The target was a DUF302 domain-containing protein from Pseudonocardia, possibly a single domain of it: MNDVLITLSTDNFQQTVARLERELADRGLDVFARVDHAANAKTVGLRMPATLVLTFGSPLAGTPLMIDTPDLALDLPLRVLIRQTDHGVELVSTNPEALLERHGLAPASAAPLNGIKTIMSAAAGVRP

The starting binder was an antibody Fv: VH: QVQLVESGGGVVQPGRSLRLSCAASGFISSFDEMHWVRQAPGKGLEWVALILMKNDIKYYSDSVKGRFTISRDNSKNTLYLQLKSLRPDDTAVYYCVGLPDSSSDEDYGHWGQGTLVTVSS VL: DIQMTQSPSSLSASIGDRVTITCRASRHIYSFLNWYQHKPGRAPKLLIYEANKLQAGVPSRFSGSGSGTDFTFTISSLQPEDFATYYCQQMYLSPTAFGGGTKVDIK

This is the structural model for those sequences.
């Protein structure tokens, strides 16, 4: 079982970020945090490829899981990494099934979190 | 297309000061960073200073540190380089350079035409 | 600080020749290296960014390769308009630095 899900975007970095934000807004999901690693590197005089992490989610999906397995709060809500590579722009997220398996839960318990897969595909410009 | 135009160059005596200006046709706040680069007569390009536009963090080459100050005024859409304690080896054409979001932007390095600073007795 | 050693300092070549210029960084800079063309009386022009990425509008006869500390810039078939001085620049660490330049003269 892969620990991460990776999807190649059909567009450049800025367009991919904008599409992800639109997909989140259309689904009524708030962005809880943004970490712009490339911008942060510049503040200490370093460069890196474009690398952005968005944290977003729904309490509806995550709350029952965290009540049943409190340590999941360390790993929820899920995040999407958008990164520039030599062969294009990638979206990367934790695989929900692998996450729950790490916490000693059955992979099927990930069903409430599987919306991340649809969001990543849509943000990448790929039809489901 | 963004254009950058430098001004403020001239002939000055050693020890004097000048302020160089760089006016942009677009908003300078849209750049991620802006730089000054110079070329002395018969010499190669030398990086002088940069400013990060989001947080105002600044870096200087060792040859100018403590003497030159980079700054900007977003309301006037202008980048500045204050040159103090000028020496003959500061004689150069000074270029203003704007870097749009360099981590994802295809158009790196908008250069101005340069302004000449001559430091001589 | 990172020093950039560019070679050769000058060269002469005929129209149609393959021209190769090298830069070496004093420290590992990954692929954060730019190449510029500079003609007298004009502003420098970015040709290659991130070691091997061609800037928009730049002819495909220009290319770059390398990573880490050793980088190469190539003009596959020299044209009359390619008479210029070429510079590399490391973009990994601030303060940034240029190489010493390579003057390309056309015979």
């Amino acid at each position: 079982m892969n620990d991460v899900l990776i999807t190649l975007s059909t567009d450049n970095f800025q367009q991919t970020v904008a599409r992800l934000e639109r997909e989140l807004a259309d689904r009524g999901l708030d962005v809880f945090a943004r970490v712009d690693h490339a911008a942060n590197a510049k503040t200490v005089g370093l460069r890196m490829p474009a690398t952005l992490v968005l944290t977003f989610g729904s309490p509806l999906a995550g709350t029952p899981l965290m009540i049943d397995t409190p340590d999941l709060a360390l790993d929820l809500p899920l995040r999407v990494l958008i990164r520039q590579t030599d062969h294009g722009v990638e979206l990367v997220s934790t695989n929900p099934e692998a996450l729950l398996e790490r916490h000693g839960l059955a992979p099927a318990s990930a069903a409430p979190l599987n919306g991340i897969k649809t969001i990543m595909s849509a943000a990448a410009g790929v039809r489901p | 297309q963004v254009q950058l135009v430098e001004s403020g160059g001239g002939v000055v005596q050693p020890g004097r000061s000048l302020r160089l200006s760089c006016a942009a046709s677009g908003f300078i706040s849209s750049f991620d960073e802006m730089h000054w680069v110079r070329q002395a007569p018969g010499k190669g390009l030398e990086w002088v200073a940069l400013i990060l536009m989001k947080n105002d963090i600044k870096y200087y080459s060792d040859s100018v540190k403590g003497r030159f100050t980079i700054s900007r005024d977003n309301s006037k859409n202008t980048l500045y380089l204050q040159l103090k304690s000028l020496r003959p080896d500061d004689t150069a054409v000074y270029y203003c350079v704007g870097l749009p979001d360099s981590s994802s932007d295809e158009d790196y390095g908008h250069w101005g035409q340069g302004t000449l600073v001559t430091v001589s007795s | 600080d990172i020093q950039m050693t560019q070679s050769p300092s000058s060269l002469s070549a005929s129209i149609g020749d393959r021209v190769t210029i090298t830069c070496r960084a004093s420290r590992h800079i990954y692929s954060f290296l730019n190449w510029y063309q500079h003609k007298p009386g004009r502003a420098p022009k970015l040709l290659i960014y991130e070691a091997n990425k061609l800037q928009a509008g730049v002819p495909s006869r220009f290319s770059g390769s390398g990573s880490g500390t050793d980088f190469t810039f190539t003009i596959s078939s020299l044209q009359p308009e390619d008479f210029a001085t070429y510079y590399c620049q490391q973009m990994y660490l601030s303060p940034t630095a240029f190489g010493g330049g390579t003057k390309v003269d056309i015979k």

The site comprised helical residues K42, T43 and V44, the loop from G45 to A50, and two further patches, N12 to Q14 and Q84 with D86. Binder residues carry H: or L: for the heavy or light chain, target residues have no prefix, and numbering is sequential along each chain. All structures and binding effects were predicted rather than measured, and may be mistaken. The starting Fv, which could not be placed reliably on the target, was the first baseline.

With H:D101N, the Fv was predicted to bind more loosely. The change removed a negative charge from CDR-H3 at almost constant size. Neither version had a dependable pose, so no contact explained the loss.

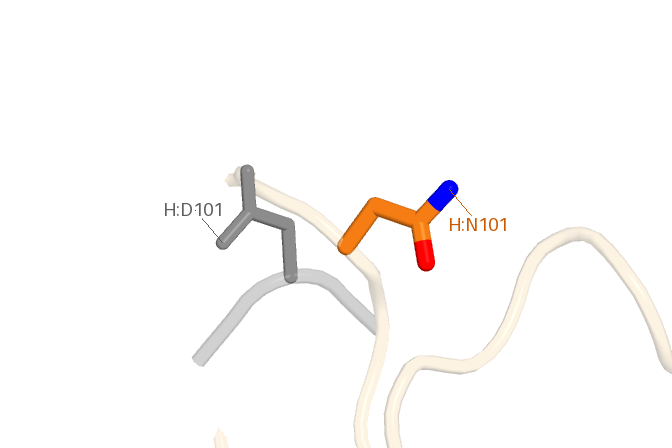
H:D101N, with no target residue near enough to draw; close-ups show the old side chain in gray, the new in orange and target residues in blue. Here and below, any dashes link polar atoms that lie close in one sampled model; the text follows the consensus of the predictions, so the two can differ.

H:L52I was computed to reduce affinity. Isoleucine kept the hydrophobic bulk in CDR-H2 but branched closer to the backbone. Shape may have mattered, although the binding mode remained unresolved.

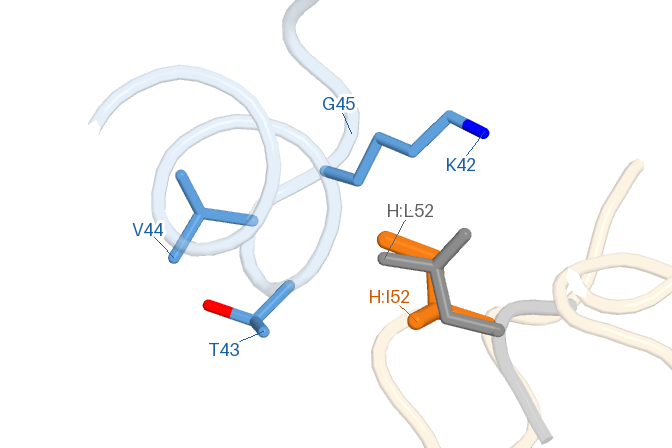
H:L52I with target residues K42 to G45.

Had H:Y59Q been adopted, the predicted hold on the target would have weakened. A flexible amide replaced an aromatic ring and its hydroxyl in CDR-H2, and the placement stayed uncertain.

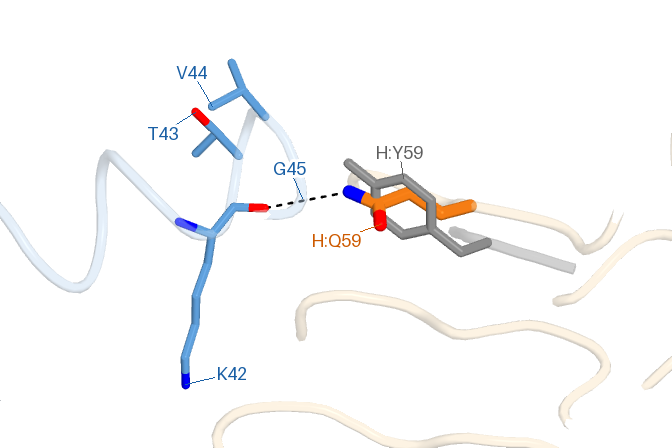
H:Y59Q with target residues K42 to G45.

L:S94E left predicted binding about where it was. The added carboxylate in CDR-L3 did not settle the pose, and the change was dropped.

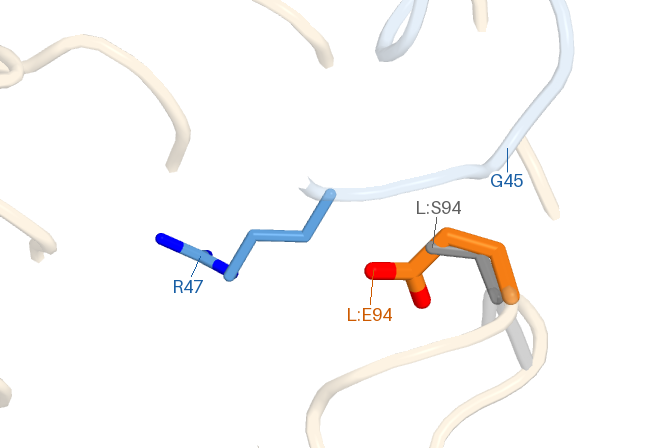
L:S94E with target residues G45 and R47.

The L:K53R mutant was predicted to bind much like the baseline. Arginine kept the positive charge in CDR-L2 and donated a hydrogen bond to the backbone of T85, whereas the lysine had no reliable placement. A definite contact thus brought no clear gain, and lysine stayed.

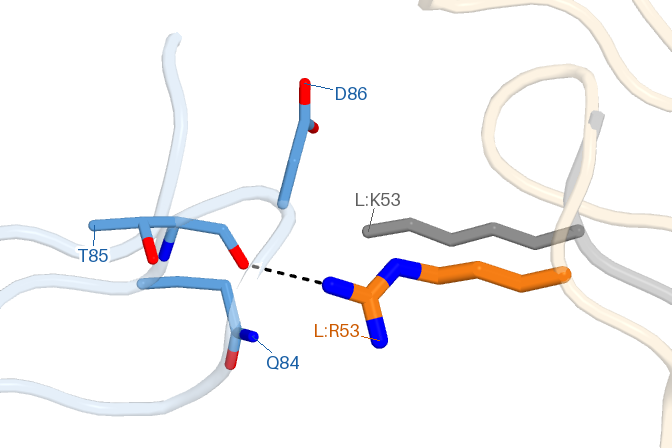
L:K53R with target residues Q84, T85 and D86.

L:S94V lowered the computed affinity. It exchanged a small hydroxyl side chain for a branched hydrophobic one, but without a trustworthy pose the cause was unclear.

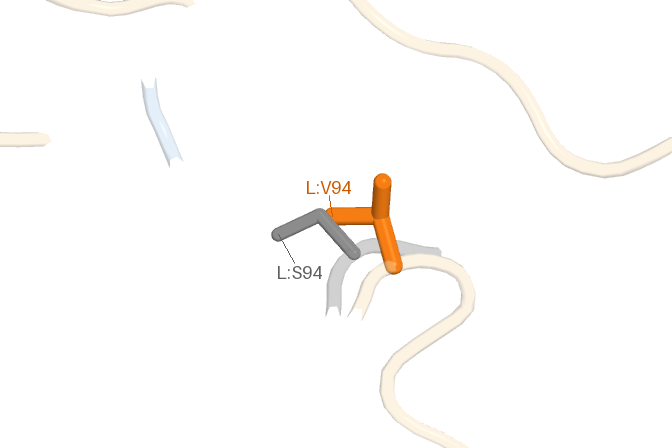
L:S94V, with no target residue near enough to draw.

With H:L52R in place, the target was expected to be held more weakly. The contacts were again undefined. Since both a charged residue and leucine's own isomer had fallen short, the position plausibly favored the shape of leucine itself.

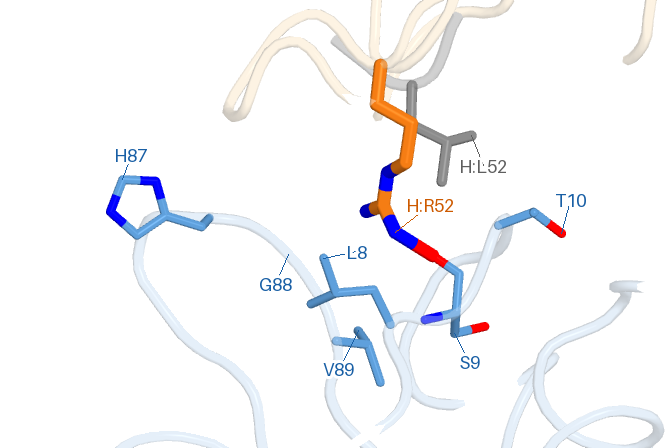
H:L52R with target residues L8 to T10 and H87 to V89.

H:I57L pushed predicted binding downward. This CDR-H2 change only moved a branch point, and the unsettled pose offered no explanation.

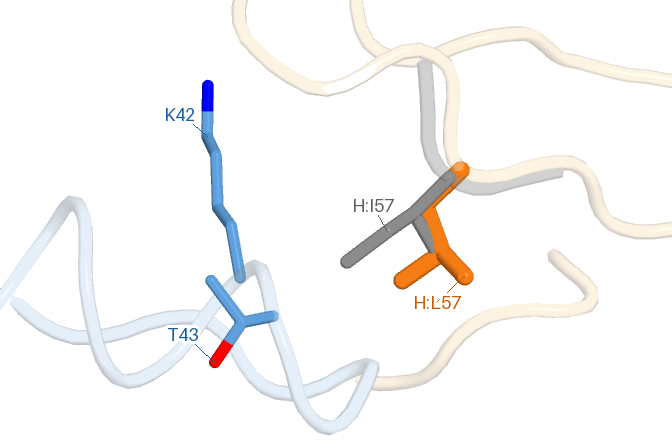
H:I57L with target residues K42 and T43.

The H:E33Q mutant was modelled as a looser binder. Glutamine preserved the length of this CDR-H1 side chain while removing its charge. That may have cost attraction to the site's basic residues, though neither version could be positioned with confidence.

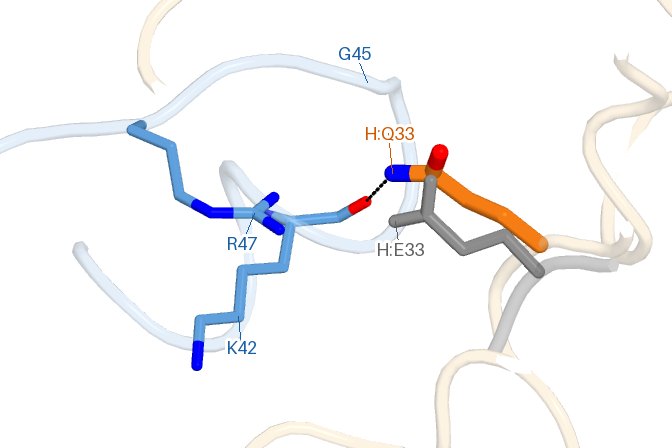
H:E33Q with target residues K42, G45 and R47.

H:Y59I reduced the predicted affinity. No contacts could be assigned, but a hydrophobic replacement had now failed alongside a polar one, suggesting that tyrosine's combination of ring and hydroxyl mattered.

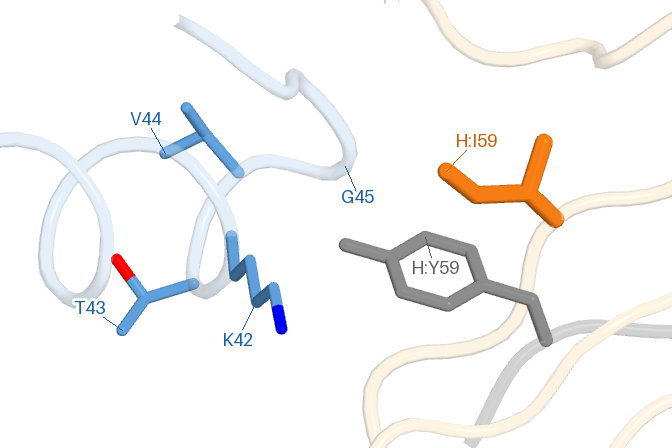
H:Y59I with target residues K42 to G45.

Adopting L:F32V would have weakened the modelled hold. Valine offered much less packing surface than the CDR-L1 phenylalanine, a possible cause that the uncertain pose could not confirm. The starting Fv remained the baseline.

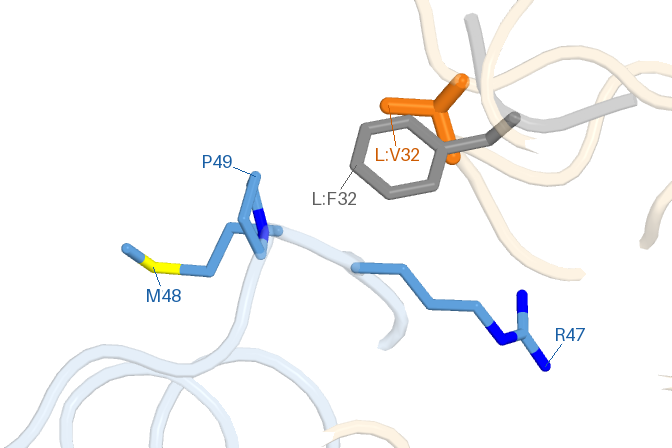
L:F32V with target residues R47, M48 and P49.

H:D105H moved predicted binding upward and became the baseline. The Fv now took a definable pose, yet the histidine in CDR-H3 made no lasting contact with the target. The benefit was presumably indirect, perhaps from removing a negative charge or altering the loop's conformation.

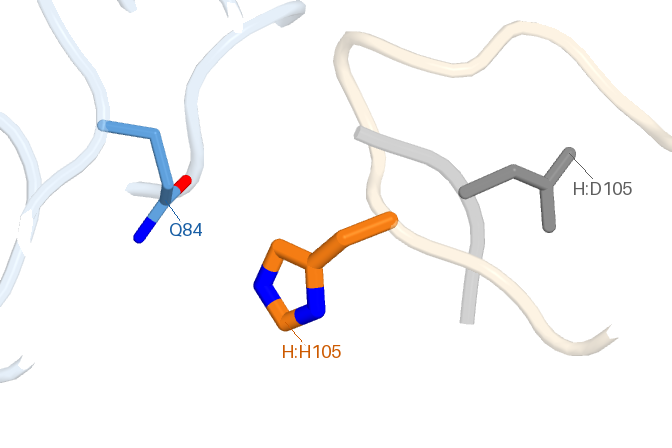
H:D105H with target residue Q84.

Added to that baseline, L:S94M was predicted to bind more tightly and was kept. Serine had rested against G45, formed a backbone-to-backbone hydrogen bond with it, and hydrogen-bonded to R47. Methionine preserved the G45 contacts and gave up the bond to R47, while nearby L:M91 gained packing and a backbone hydrogen bond with that arginine.

The gain may therefore have come from a better seating of CDR-L3. Hydrophobicity alone seemed insufficient, since valine had done worse, albeit on the earlier baseline.

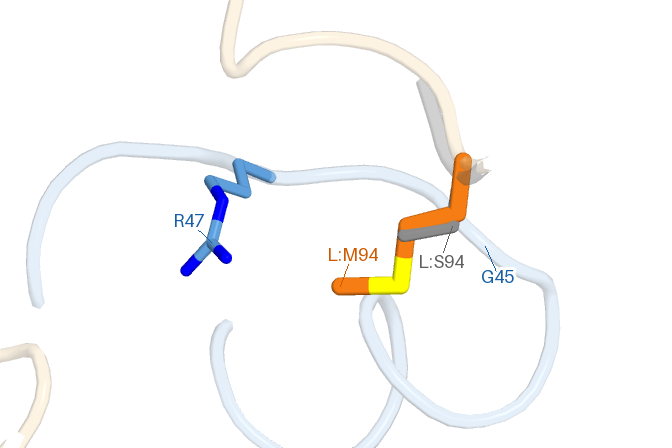
L:S94M with target residues G45 and R47.

L:S31K enhanced the computed affinity and joined the baseline. The short CDR-L1 serine had made no persistent contact, whereas lysine formed a salt bridge with D86. Its reach and positive charge probably recruited an acidic group that serine could not use.

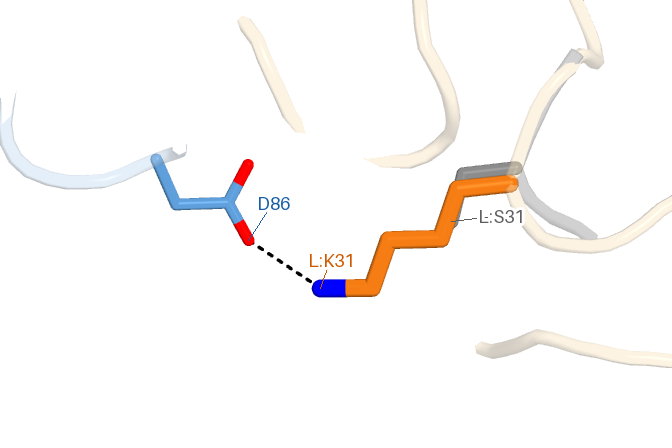
L:S31K with target residue D86.

With L:F32E, the predicted grip on the target weakened, and the change was rejected. Phenylalanine had packed against R47, M48 and P49, but glutamate only grazed them. Together with the valine result, this suggested that the patch needed a broad nonpolar face, for which an acid near R47 was no substitute.

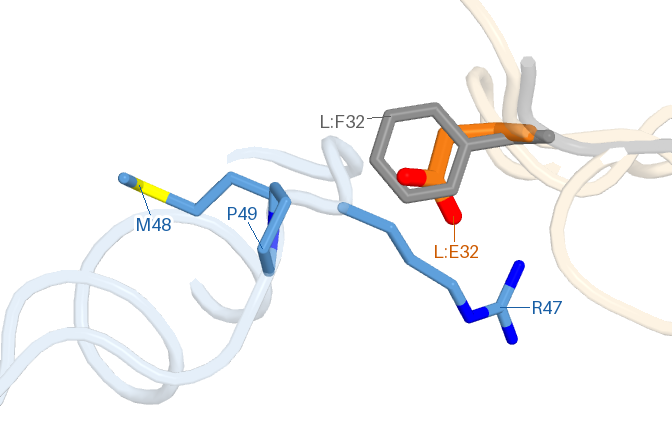
L:F32E with target residues R47, M48 and P49.

H:P100R raised predicted binding and was carried forward. Neither proline nor arginine at this CDR-H3 position engaged the target consistently, and the salt bridge between H:D32 and K42 was lost. The contacts did not explain the improvement; a change in loop flexibility or overall charge was possible.

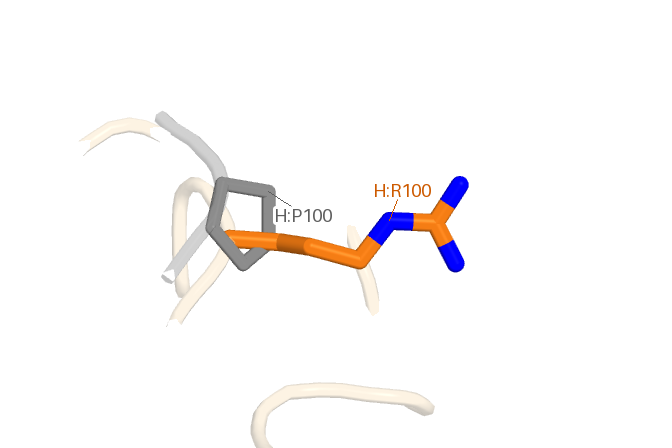
H:P100R, with no target residue near enough to draw.

The H:I28L mutant was expected to bind about as well as the baseline. Neither isomer at this CDR-H1 position kept contact with the target, which probably explained the indifference. Isoleucine was retained.

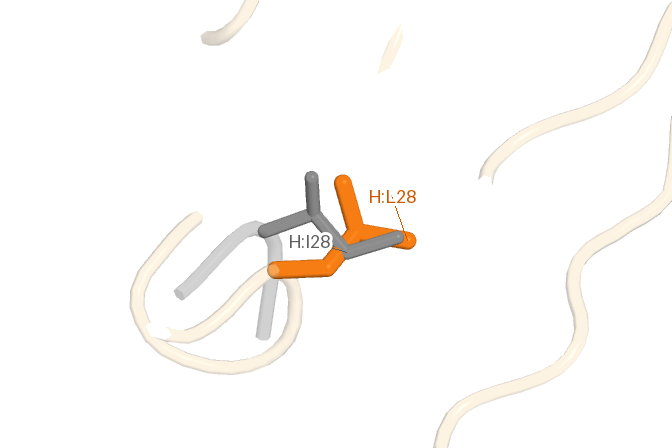
H:I28L, with no target residue near enough to draw.

The best design combined H:P100R + H:D105H + L:S31K + L:S94M: VH: QVQLVESGGGVVQPGRSLRLSCAASGFISSFDEMHWVRQAPGKGLEWVALILMKNDIKYYSDSVKGRFTISRDNSKNTLYLQLKSLRPDDTAVYYCVGLRDSSSHEDYGHWGQGTLVTVSS VL: DIQMTQSPSSLSASIGDRVTITCRASRHIYKFLNWYQHKPGRAPKLLIYEANKLQAGVPSRFSGSGSGTDFTFTISSLQPEDFATYYCQQMYLMPTAFGGGTKVDIK

Its predicted binding was far better than that of the starting Fv, although the modelled interface was only moderately certain.

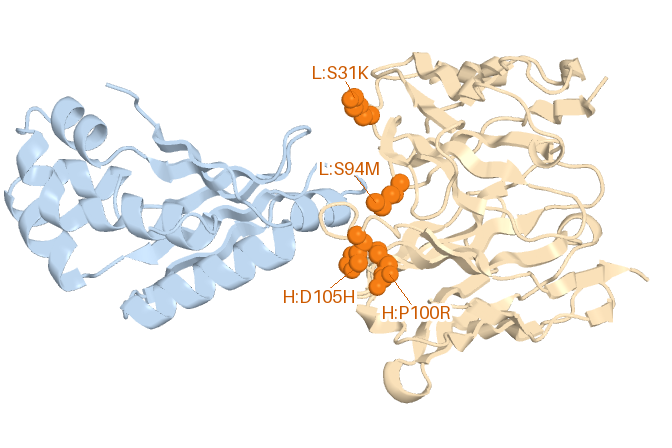
The final complex, with the target in pale blue, the binder in pale orange and the side chains that differ from the start as orange spheres.

The predictions favored a binder that gripped the stretch from K42 to P49 with both chains. On the heavy chain, an acid at H:E33 formed salt bridges with K42 and R47, while the aliphatic H:L52 and H:I57 lay against K42 and T43, respectively. H:Y59 packed against G45 and hydrogen-bonded to the backbone of K42, T43 and G45. At the margin, small polar residues served: H:S103 touched F13 and Q84, and H:S104 bonded to the backbone of Q14.

On the light chain, the models favored an aromatic ring at L:F32 over R47, M48 and P49, and a long cation at L:K31 for D86. CDR-L3 combined backbone hydrogen bonds with packing by large side chains. L:M91 engaged R47, L:Y92 lay on L46 and paired with the R47 backbone, and the unbranched L:M94 covered K42 and G45 while bonding to the latter's backbone. Histidine at H:105 and arginine at H:100 were also preferred, without steady contacts of their own.

The predictions argued against neutralizing H:E33 or H:D101, replacing the rings of H:Y59 or L:F32, putting valine at L:94, and altering H:L52 or H:I57 even to their isomers. Most of those warnings came from uncertain poses, so the best supported by contacts was to keep the aromatic cover over R47, M48 and P49.